Side chain substitutions in a nanobody against a DUF2132 domain-containing protein

A helical phenylalanine, flanked by glutamates, sits at the centre of the site examined here on a DUF2132 domain-containing protein. The binder is a nanobody, numbered sequentially along its chain. All structures and outcomes are computational predictions that have not been tested experimentally.

Target sequence: MPEFRSKDPLHGVTLERILVELVEFYGWEELARRVNVRVFQHDPTVPSGLKFLRKTPWAREKVEQLYRHMLREHPR

Starting nanobody: QVQLVESGGGLVQAGDSLRLSCAASGLTFRSYAMGWFRQAPGREREFVASITSSGYTRYGTDSVKGRFAISRDNAKNTMYLQMNSLKPEDTAVYYCAAREIFSPSSKYQYWGQGTQVTVSS

A model of the two together, with the target as the first chain:
């Protein structure tokens, strides 16, 4: 049986869109609890969060995994 | 000034359905995540369901998830809660709430006055 590999659900989805949708879904406080980084805890904004995530691969990976979780558990 | 007005509550029997509506005015509806909360006498207010401007939904308990469906109509500035297979345990005042999506706080900023739902045996 051939193994089906779906396209990455994040294909064509910008990091900005991922962060915006996570903030919309969780709010900053819950997002900060789930991805424990200071930039989400103190005066968080989408621009400051994006700047941090673009230069911090481990945090970006956590954010991307949380987004996959959201899509999987709360599909449209 | 922001107003959230619930409607559609009432007295029904177990097994019946109701649809609640929440009409929002005085805000840019697409900039808000919307939620339903409920409070029964002698109990703390509990989260029922929420829906983002993008349409992602979240439910408070497994019992609610299988029976209730939240939706929103951005063109009408209105959120809905379809409640099916109602049980006496669903008896509560149901509140509509709105949270600005980019606020640093996860707290809901605006609340309606509530609508009573009473489910009898």
């Amino acid at each position: 049986m051939p193994e089906f590999r779906s396209k990455d659900p994040l294909h064509g989805v910008t990091l900005e869109r991922i962060l915006v949708e996570l903030v919309e879904f969780y709010g900053w406080e819950e997002l900060a609890r789930r991805v424990n980084v200071r930039v989400f805890q103190h005066d968080p904004t989408v621009p400051s969060g994006l700047k941090f995530l673009r230069k911090t691969p481990w945090a970006r990976e956590k954010v991307e995994q949380l987004y996959r979780h959201m899509l999987r558990e709360h599909p449209r | 000034q922001v107003q959230l007005v619930e409607s559609g509550g009432g007295l029904v029997q177990a097994g019946d359905s109701l649809r609640l509506s929440c009409a929002a005015s005085g805000l840019t509806f697409r900039s808000y995540a919307m939620g339903w909360f409920r409070q029964a006498p002698g109990r703390e207010r509990e989260f029922v369901a929420s829906i983002t401007s993008s349409g992602y939904t979240r439910y408070g308990t497994d019992s609610v998830k299988g029976r209730f469906a939240i939706s929103r109509d951005n063109a009408k500035n209105t959120m809905y809660l379809q409640m099916n297979s109602l049980k006496p345990e669903d008896t509560a005042v149901y509140y509509c709430a709105a949270r600005e999506i980019f606020s640093p706080s996860s707290k809901y900023q605006y609340w309606g006055q509530g609508t009573q739902v009473t489910v009898s045996s």

In the starting model, Thr52, Tyr56 and Arg58 of the binder's CDR2 loop surround this phenylalanine, target Phe25, while binder Ser53, Ser54 and Arg99 hydrogen bond to target Glu24. In CDR3, Ile101 rests on target Glu24, Phe102 on Val20 and Val46, Pro104 on Pro44, and Ser106 on Glu29. Each candidate is made from the best design so far and compared with it, and only substitutions that improve on that design are carried forward.

With Thr52Val/Arg58Ile, predicted affinity falls sharply. Both original residues contact target Phe25, and Arg58 also forms a salt bridge with target Glu30. The aliphatic replacements remove a hydroxyl and a positive charge beside an acidic surface, which may explain the loss, but the candidate cannot be placed reliably on the target.

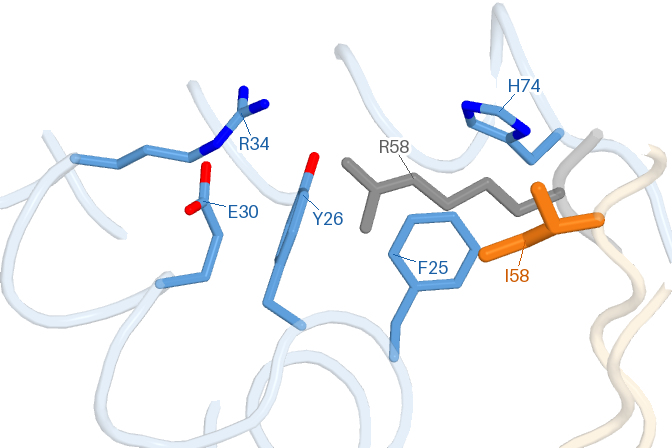
Arg58Ile is shown near target Phe25, Tyr26, Glu30 and Arg34, with the old side chain gray, the new one orange and target residues blue. In every panel, a dashed line is a polar contact in that particular model; the text counts only contacts that most of the models share.

Ser106Asn, in CDR3, increases predicted affinity. Serine hydrogen bonds to the backbone of target Glu29, whereas asparagine bonds to the backbones of both Tyr26 and Glu29 and also lies against Gly27. Its longer amide side chain, both donor and acceptor, seems better able to span this stretch of main chain. Asn106 is carried forward.

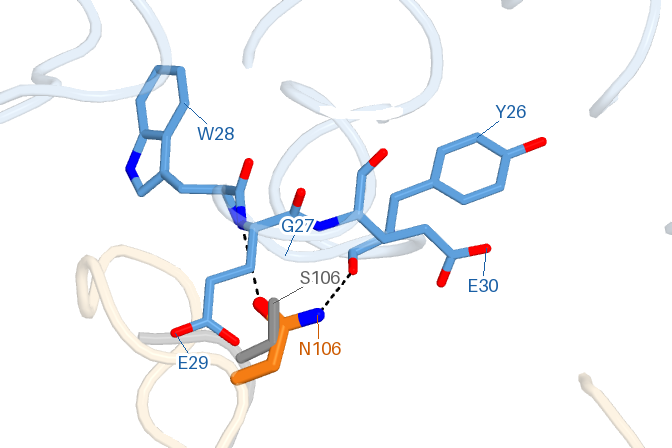
Ser106Asn is shown beside the target segment from Tyr26 to Glu30.

Ser105Glu is predicted to destabilize the complex strongly. Ser105 only grazes target Glu29, and the candidate has no dependable binding geometry. Repulsion between the new carboxylate and that glutamate is a plausible cause.

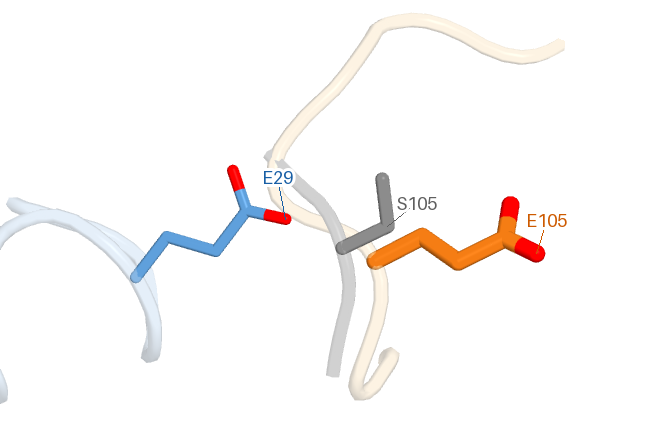
Ser105Glu is overlaid on the earlier design's pose, next to target Glu29.

For Pro104Gly/Asn106Ser, computed binding goes down steeply. The pair removes the proline that rests on target Pro44 and the amide that bonds to the target backbone, and the new contacts are uncertain. Glycine may also loosen CDR3, although its effect cannot be separated from that of the serine.

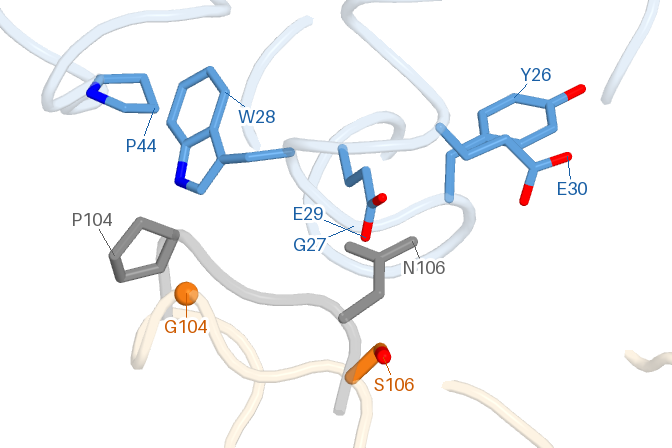
Pro104Gly/Asn106Ser is shown with target Tyr26 through Glu30 and Pro44.

Tyr56Lys/Arg58Pro brings a large decrease in predicted affinity. Tyr56 hydrogen bonds to target Glu21 and Arg76 and covers Phe25, Met70 and Leu71, while Arg58 pairs with target Glu30. No trustworthy arrangement emerges for the candidate. Losing the ring and the salt bridge could both matter, as could the backbone restriction that proline imposes.

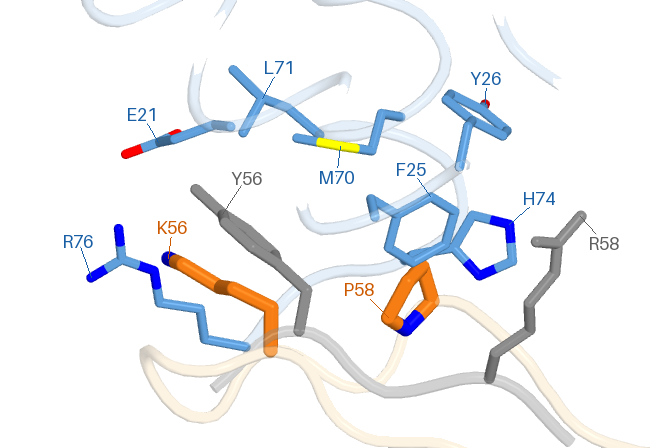
Tyr56Lys/Arg58Pro is overlaid on the earlier pose, with target Glu21, Phe25, Met70, Leu71 and Arg76.

With Thr52Asn/Pro104Leu, computed binding goes down markedly. Thr52 lies against target Glu24 and Phe25, and Pro104 against target Pro44. Larger side chains may fit these spots poorly, but the modelled complex is too uncertain to show which is responsible.

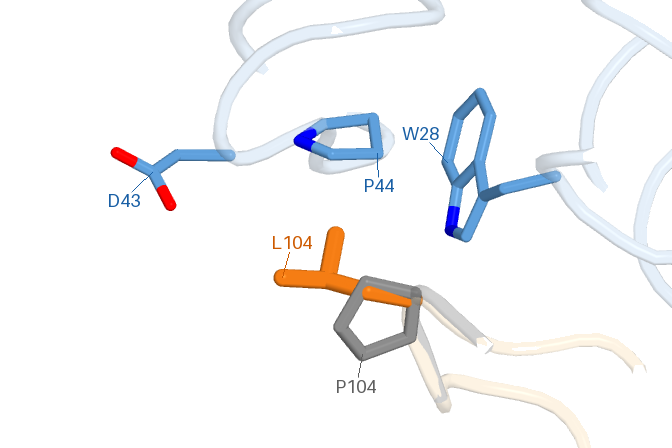
Pro104Leu is overlaid on the earlier pose, near target Trp28, Asp43 and Pro44.

Ala33His/Ser54Arg is predicted to stabilize the complex. In CDR1, Ala33 hardly reaches target Glu24, whereas histidine contacts both Glu24 and Gly27. Arg54 replaces the serine's hydrogen bond to Glu24 with one between backbones and lies along target Glu24 and Phe25, although it approaches the like charge of target Arg76. The binder also shifts: Thr52 leaves Glu24 and bonds to the Phe25 backbone, Tyr56 loses target Glu21 and Met70, and both gain contact with target Tyr26. Broader coverage of the helix may account for the gain, and both substitutions are retained.

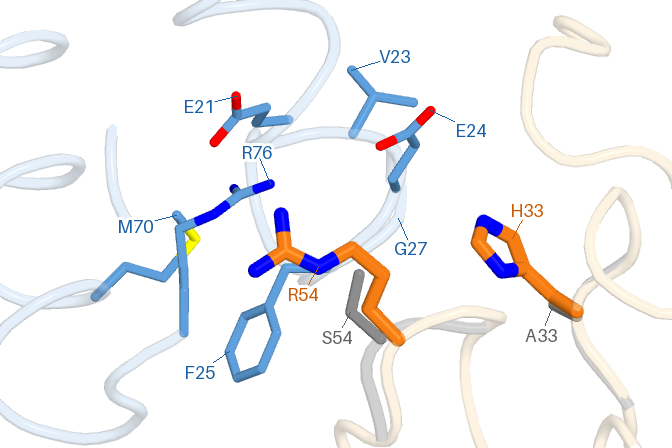
Ala33His/Ser54Arg is shown with the old binder laid onto the new pose, near target Glu24, Phe25, Gly27 and Arg76.

Thr52Tyr greatly decreases predicted affinity. Thr52 now sits against target Phe25 and Tyr26 and bonds to the Phe25 backbone. An aromatic ring probably lacks room so close to the helix, though the candidate yields no reliable structure to confirm this.

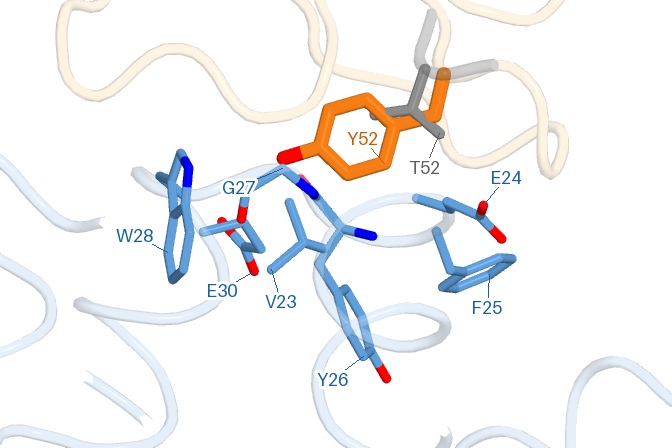
Thr52Tyr is overlaid on the earlier pose, beside target Glu24, Phe25, Tyr26 and Gly27.

Arg30Ser leaves predicted affinity essentially unchanged. Neither side chain at this CDR1 position makes a lasting contact with the target, which is consistent with a peripheral role. The best design so far keeps Arg30.

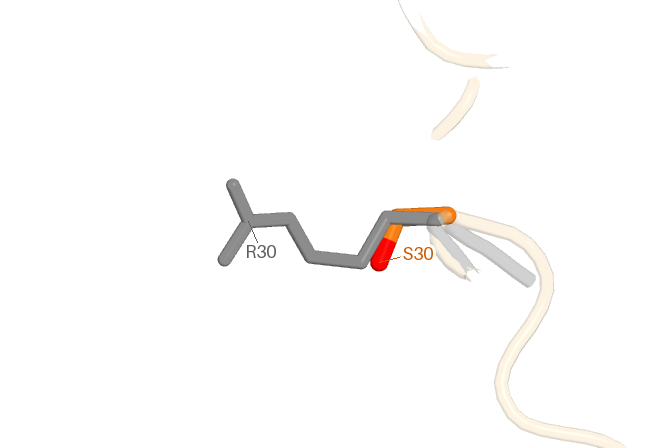
Arg30Ser is shown with no target residue close enough to draw.

With Ser53Arg/Arg58Ser, predicted affinity falls steeply. Arg53 exchanges the serine's bond to the target Glu24 backbone for a salt bridge with that residue. Arg58, however, pairs with target Glu29 in this pose, and its serine replacement merely brushes Glu30. The backbone bond from binder Arg54 to Glu24 also disappears, as does the contact of binder Ile101 with target Val23. The new salt bridge apparently cannot offset these losses.

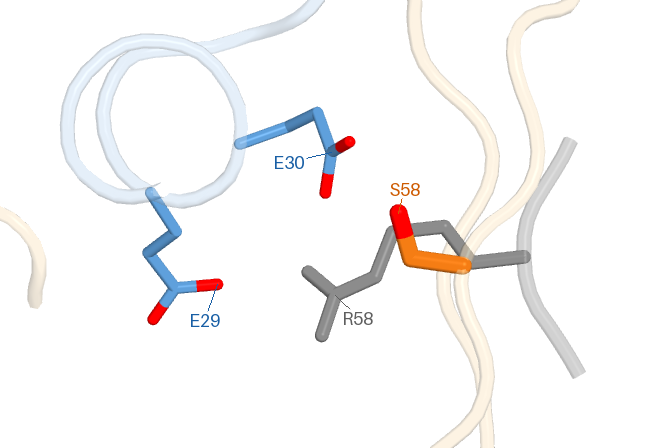
Arg58Ser is shown beside target Glu29 and Glu30.

Thr52Arg/Tyr56Phe is predicted to destabilize the complex severely. The pair puts a long side chain where threonine sits close to target Phe25, and removes the hydroxyl of a tyrosine that now hydrogen bonds to target Glu30 and Arg34. Either change could be costly, and the candidate's placement remains unresolved.

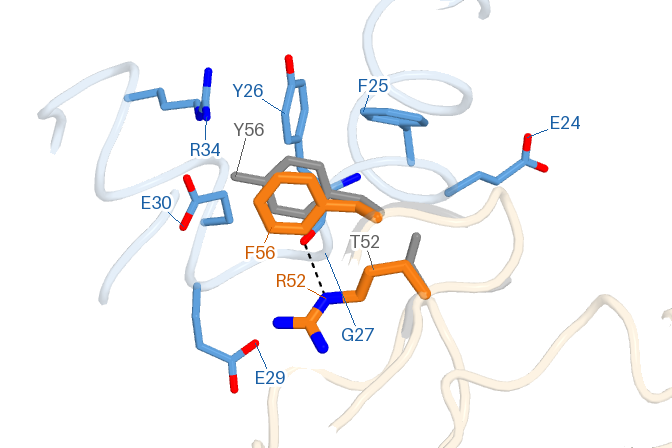
Thr52Arg/Tyr56Phe is shown with target Phe25, Tyr26, Glu30 and Arg34.

For Ser53Lys/Tyr56Arg, computed binding goes up. The pose shifts, and whereas Tyr56 lies on target Phe25, Tyr26 and Glu30, Arg56 forms a salt bridge with target Glu21, bonds to the His74 backbone and runs along Phe25, Met70 and Arg76. Arginine's length and charged tip appear to suit this partly nonpolar, partly acidic patch despite the nearby Arg76. Lys53 rests on target Glu24 without the serine's hydrogen bond. Binder Arg58 gains contact with target Phe25 and Tyr26, while binder His33 draws back from Glu24 and Gly27 and Thr52 loses its bond to Phe25. Both substitutions are carried forward.

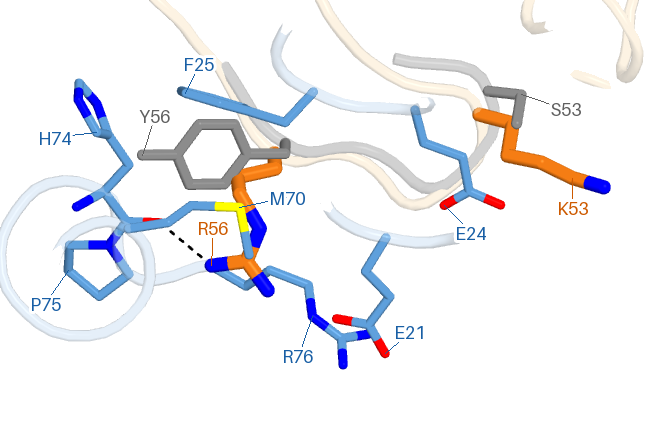
Ser53Lys/Tyr56Arg is shown with the old binder laid onto the new pose, near target Glu21, Glu24, Phe25, Met70 and His74.

His33Ala/Arg56Tyr causes a large fall in predicted affinity. Alanine loses the histidine's light contact with target Glu24 and Phe25. Tyrosine still covers target Phe25 and Met70 but lacks the arginine's links to Glu21 and the His74 backbone, and binder Arg54 switches its salt bridge from Glu24 to Glu21. The lost links at position 56 offer an explanation, but position 33 may contribute too.

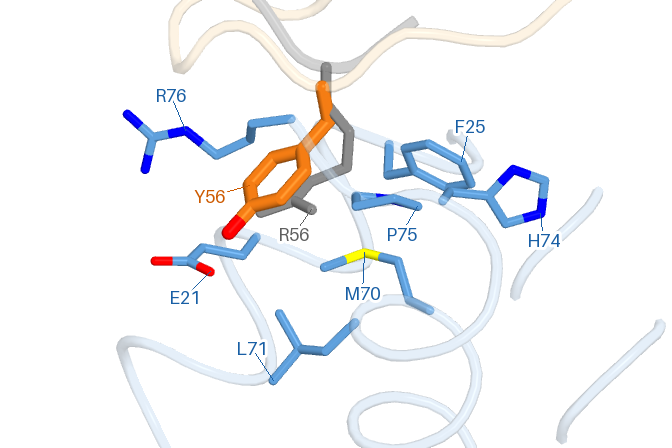
Arg56Tyr is shown among target Glu21, Phe25, Met70, Leu71, His74 and Arg76.

With Arg30Ser/Thr52Ala, predicted affinity rises. Position 30 still makes no stable target contact. Alanine keeps the threonine's contact with target Phe25, and binder His33 gains a hydrogen bond to the Phe25 backbone. Because Arg30Ser alone is neutral in an earlier design, Thr52Ala is the likelier cause, perhaps by letting the helix settle closer. Both enter the best design so far.

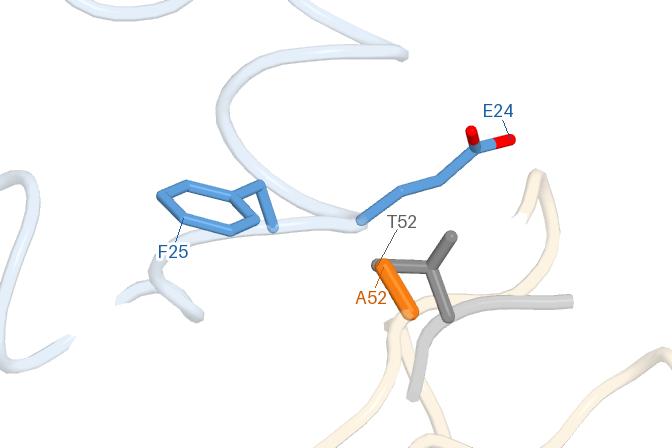
Thr52Ala is shown beside target Glu24 and Phe25.

Arg56Phe/Asn106Ser sharply decreases predicted affinity. Phenylalanine lies on target Phe25, Tyr26 and Glu30 and cannot reproduce the salt bridge to Glu21. Serine only skims target Glu29 and Asp43, where asparagine bonds to the backbones of Tyr26, Trp28 and Glu29. The binder shifts, and its Lys53 gains a salt bridge to target Glu24 as Arg54 loses one. Both loops seem to have lost a polar anchor.

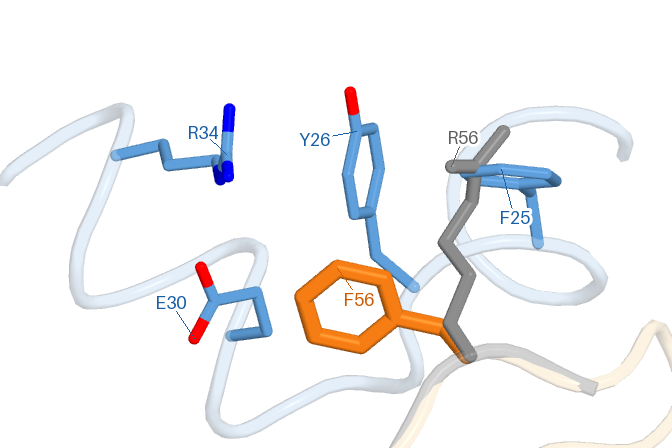
Arg56Phe is shown with the old binder laid onto the new pose, near target Phe25, Tyr26, Glu30 and Arg34.

For Arg58Asn/Phe102Tyr, computed binding goes down by a wide margin. Arg58 covers target Phe25 and Tyr26 and pairs with Glu30, while Phe102 rests on target Val23 and Val46. Asparagine lacks the reach and charge, and a hydroxyl may be unwelcome beside the valines, but without a credible pose neither idea can be checked.

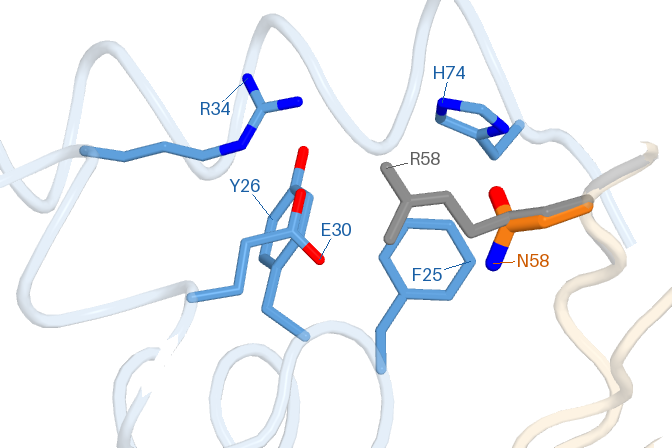
Arg58Asn is overlaid on the earlier pose, with target Phe25, Tyr26, Glu30 and Arg34.

Ala52Leu is predicted to destabilize the complex greatly. Leucine touches target Glu24 as well as Phe25, but binder His33 loses its bond to Phe25, and Lys53 and Arg54 no longer lie against Glu24. Although binder Arg99 gains a bond to the Glu24 backbone, the added bulk appears to push neighbouring residues off the helix.

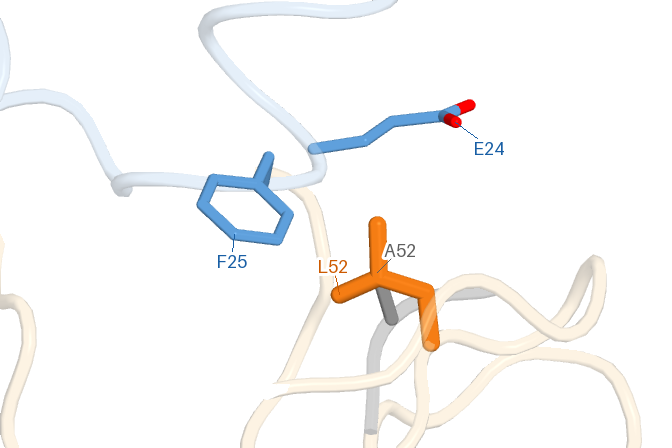
Ala52Leu is shown next to target Glu24 and Phe25.

With Ser103Met, predicted affinity falls substantially. This CDR3 serine makes only marginal contact with target Trp28, and the candidate has no well-defined position on the target, so the contacts do not explain the result.

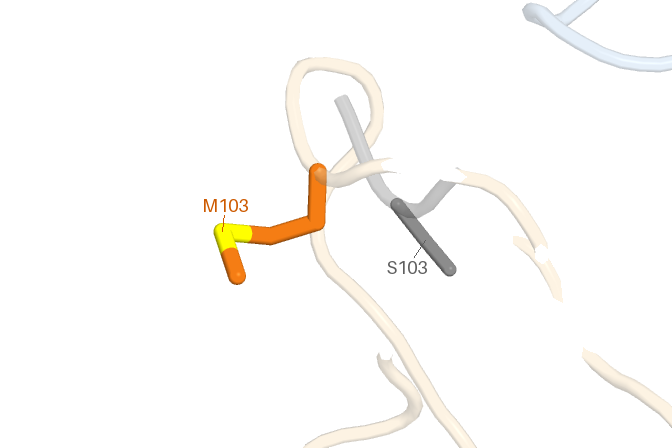
Ser103Met is shown with no target residue near enough to include.

The best design overall is Arg30Ser/Ala33His/Thr52Ala/Ser53Lys/Ser54Arg/Tyr56Arg/Ser106Asn. Its predicted affinity is far above that of the starting nanobody, and its interface is modelled with confidence.

Final nanobody: QVQLVESGGGLVQAGDSLRLSCAASGLTFSSYHMGWFRQAPGREREFVASIAKRGRTRYGTDSVKGRFAISRDNAKNTMYLQMNSLKPEDTAVYYCAAREIFSPSNKYQYWGQGTQVTVSS

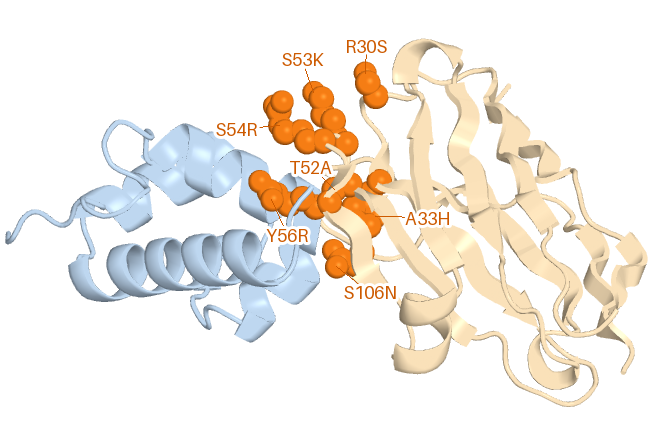
The whole final complex is shown with the target pale blue, the binder pale orange and side chains that differ from the start as orange spheres.

The predictions favor a binder that surrounds target Phe25 and meets the neighbouring glutamates with long, positive side chains. Binder Arg54, Arg56 and Arg58 pair with target Glu24, Glu21 and Glu30, respectively, supported by Lys53 on Glu24 and His33 on the Phe25 backbone, although these positions are only ever changed in pairs. Position 52 appears to need a small residue such as alanine. In CDR3, asparagine at 106 is favored for its bonds to the target backbone, while Phe102 and Pro104 supply nonpolar contact with target Val23, Val46 and Pro44. The predictions disfavor bulk at 52, methionine at 103, glutamate at 105, and every tested pair that removes Arg56, Arg58, Phe102, Pro104 or Asn106.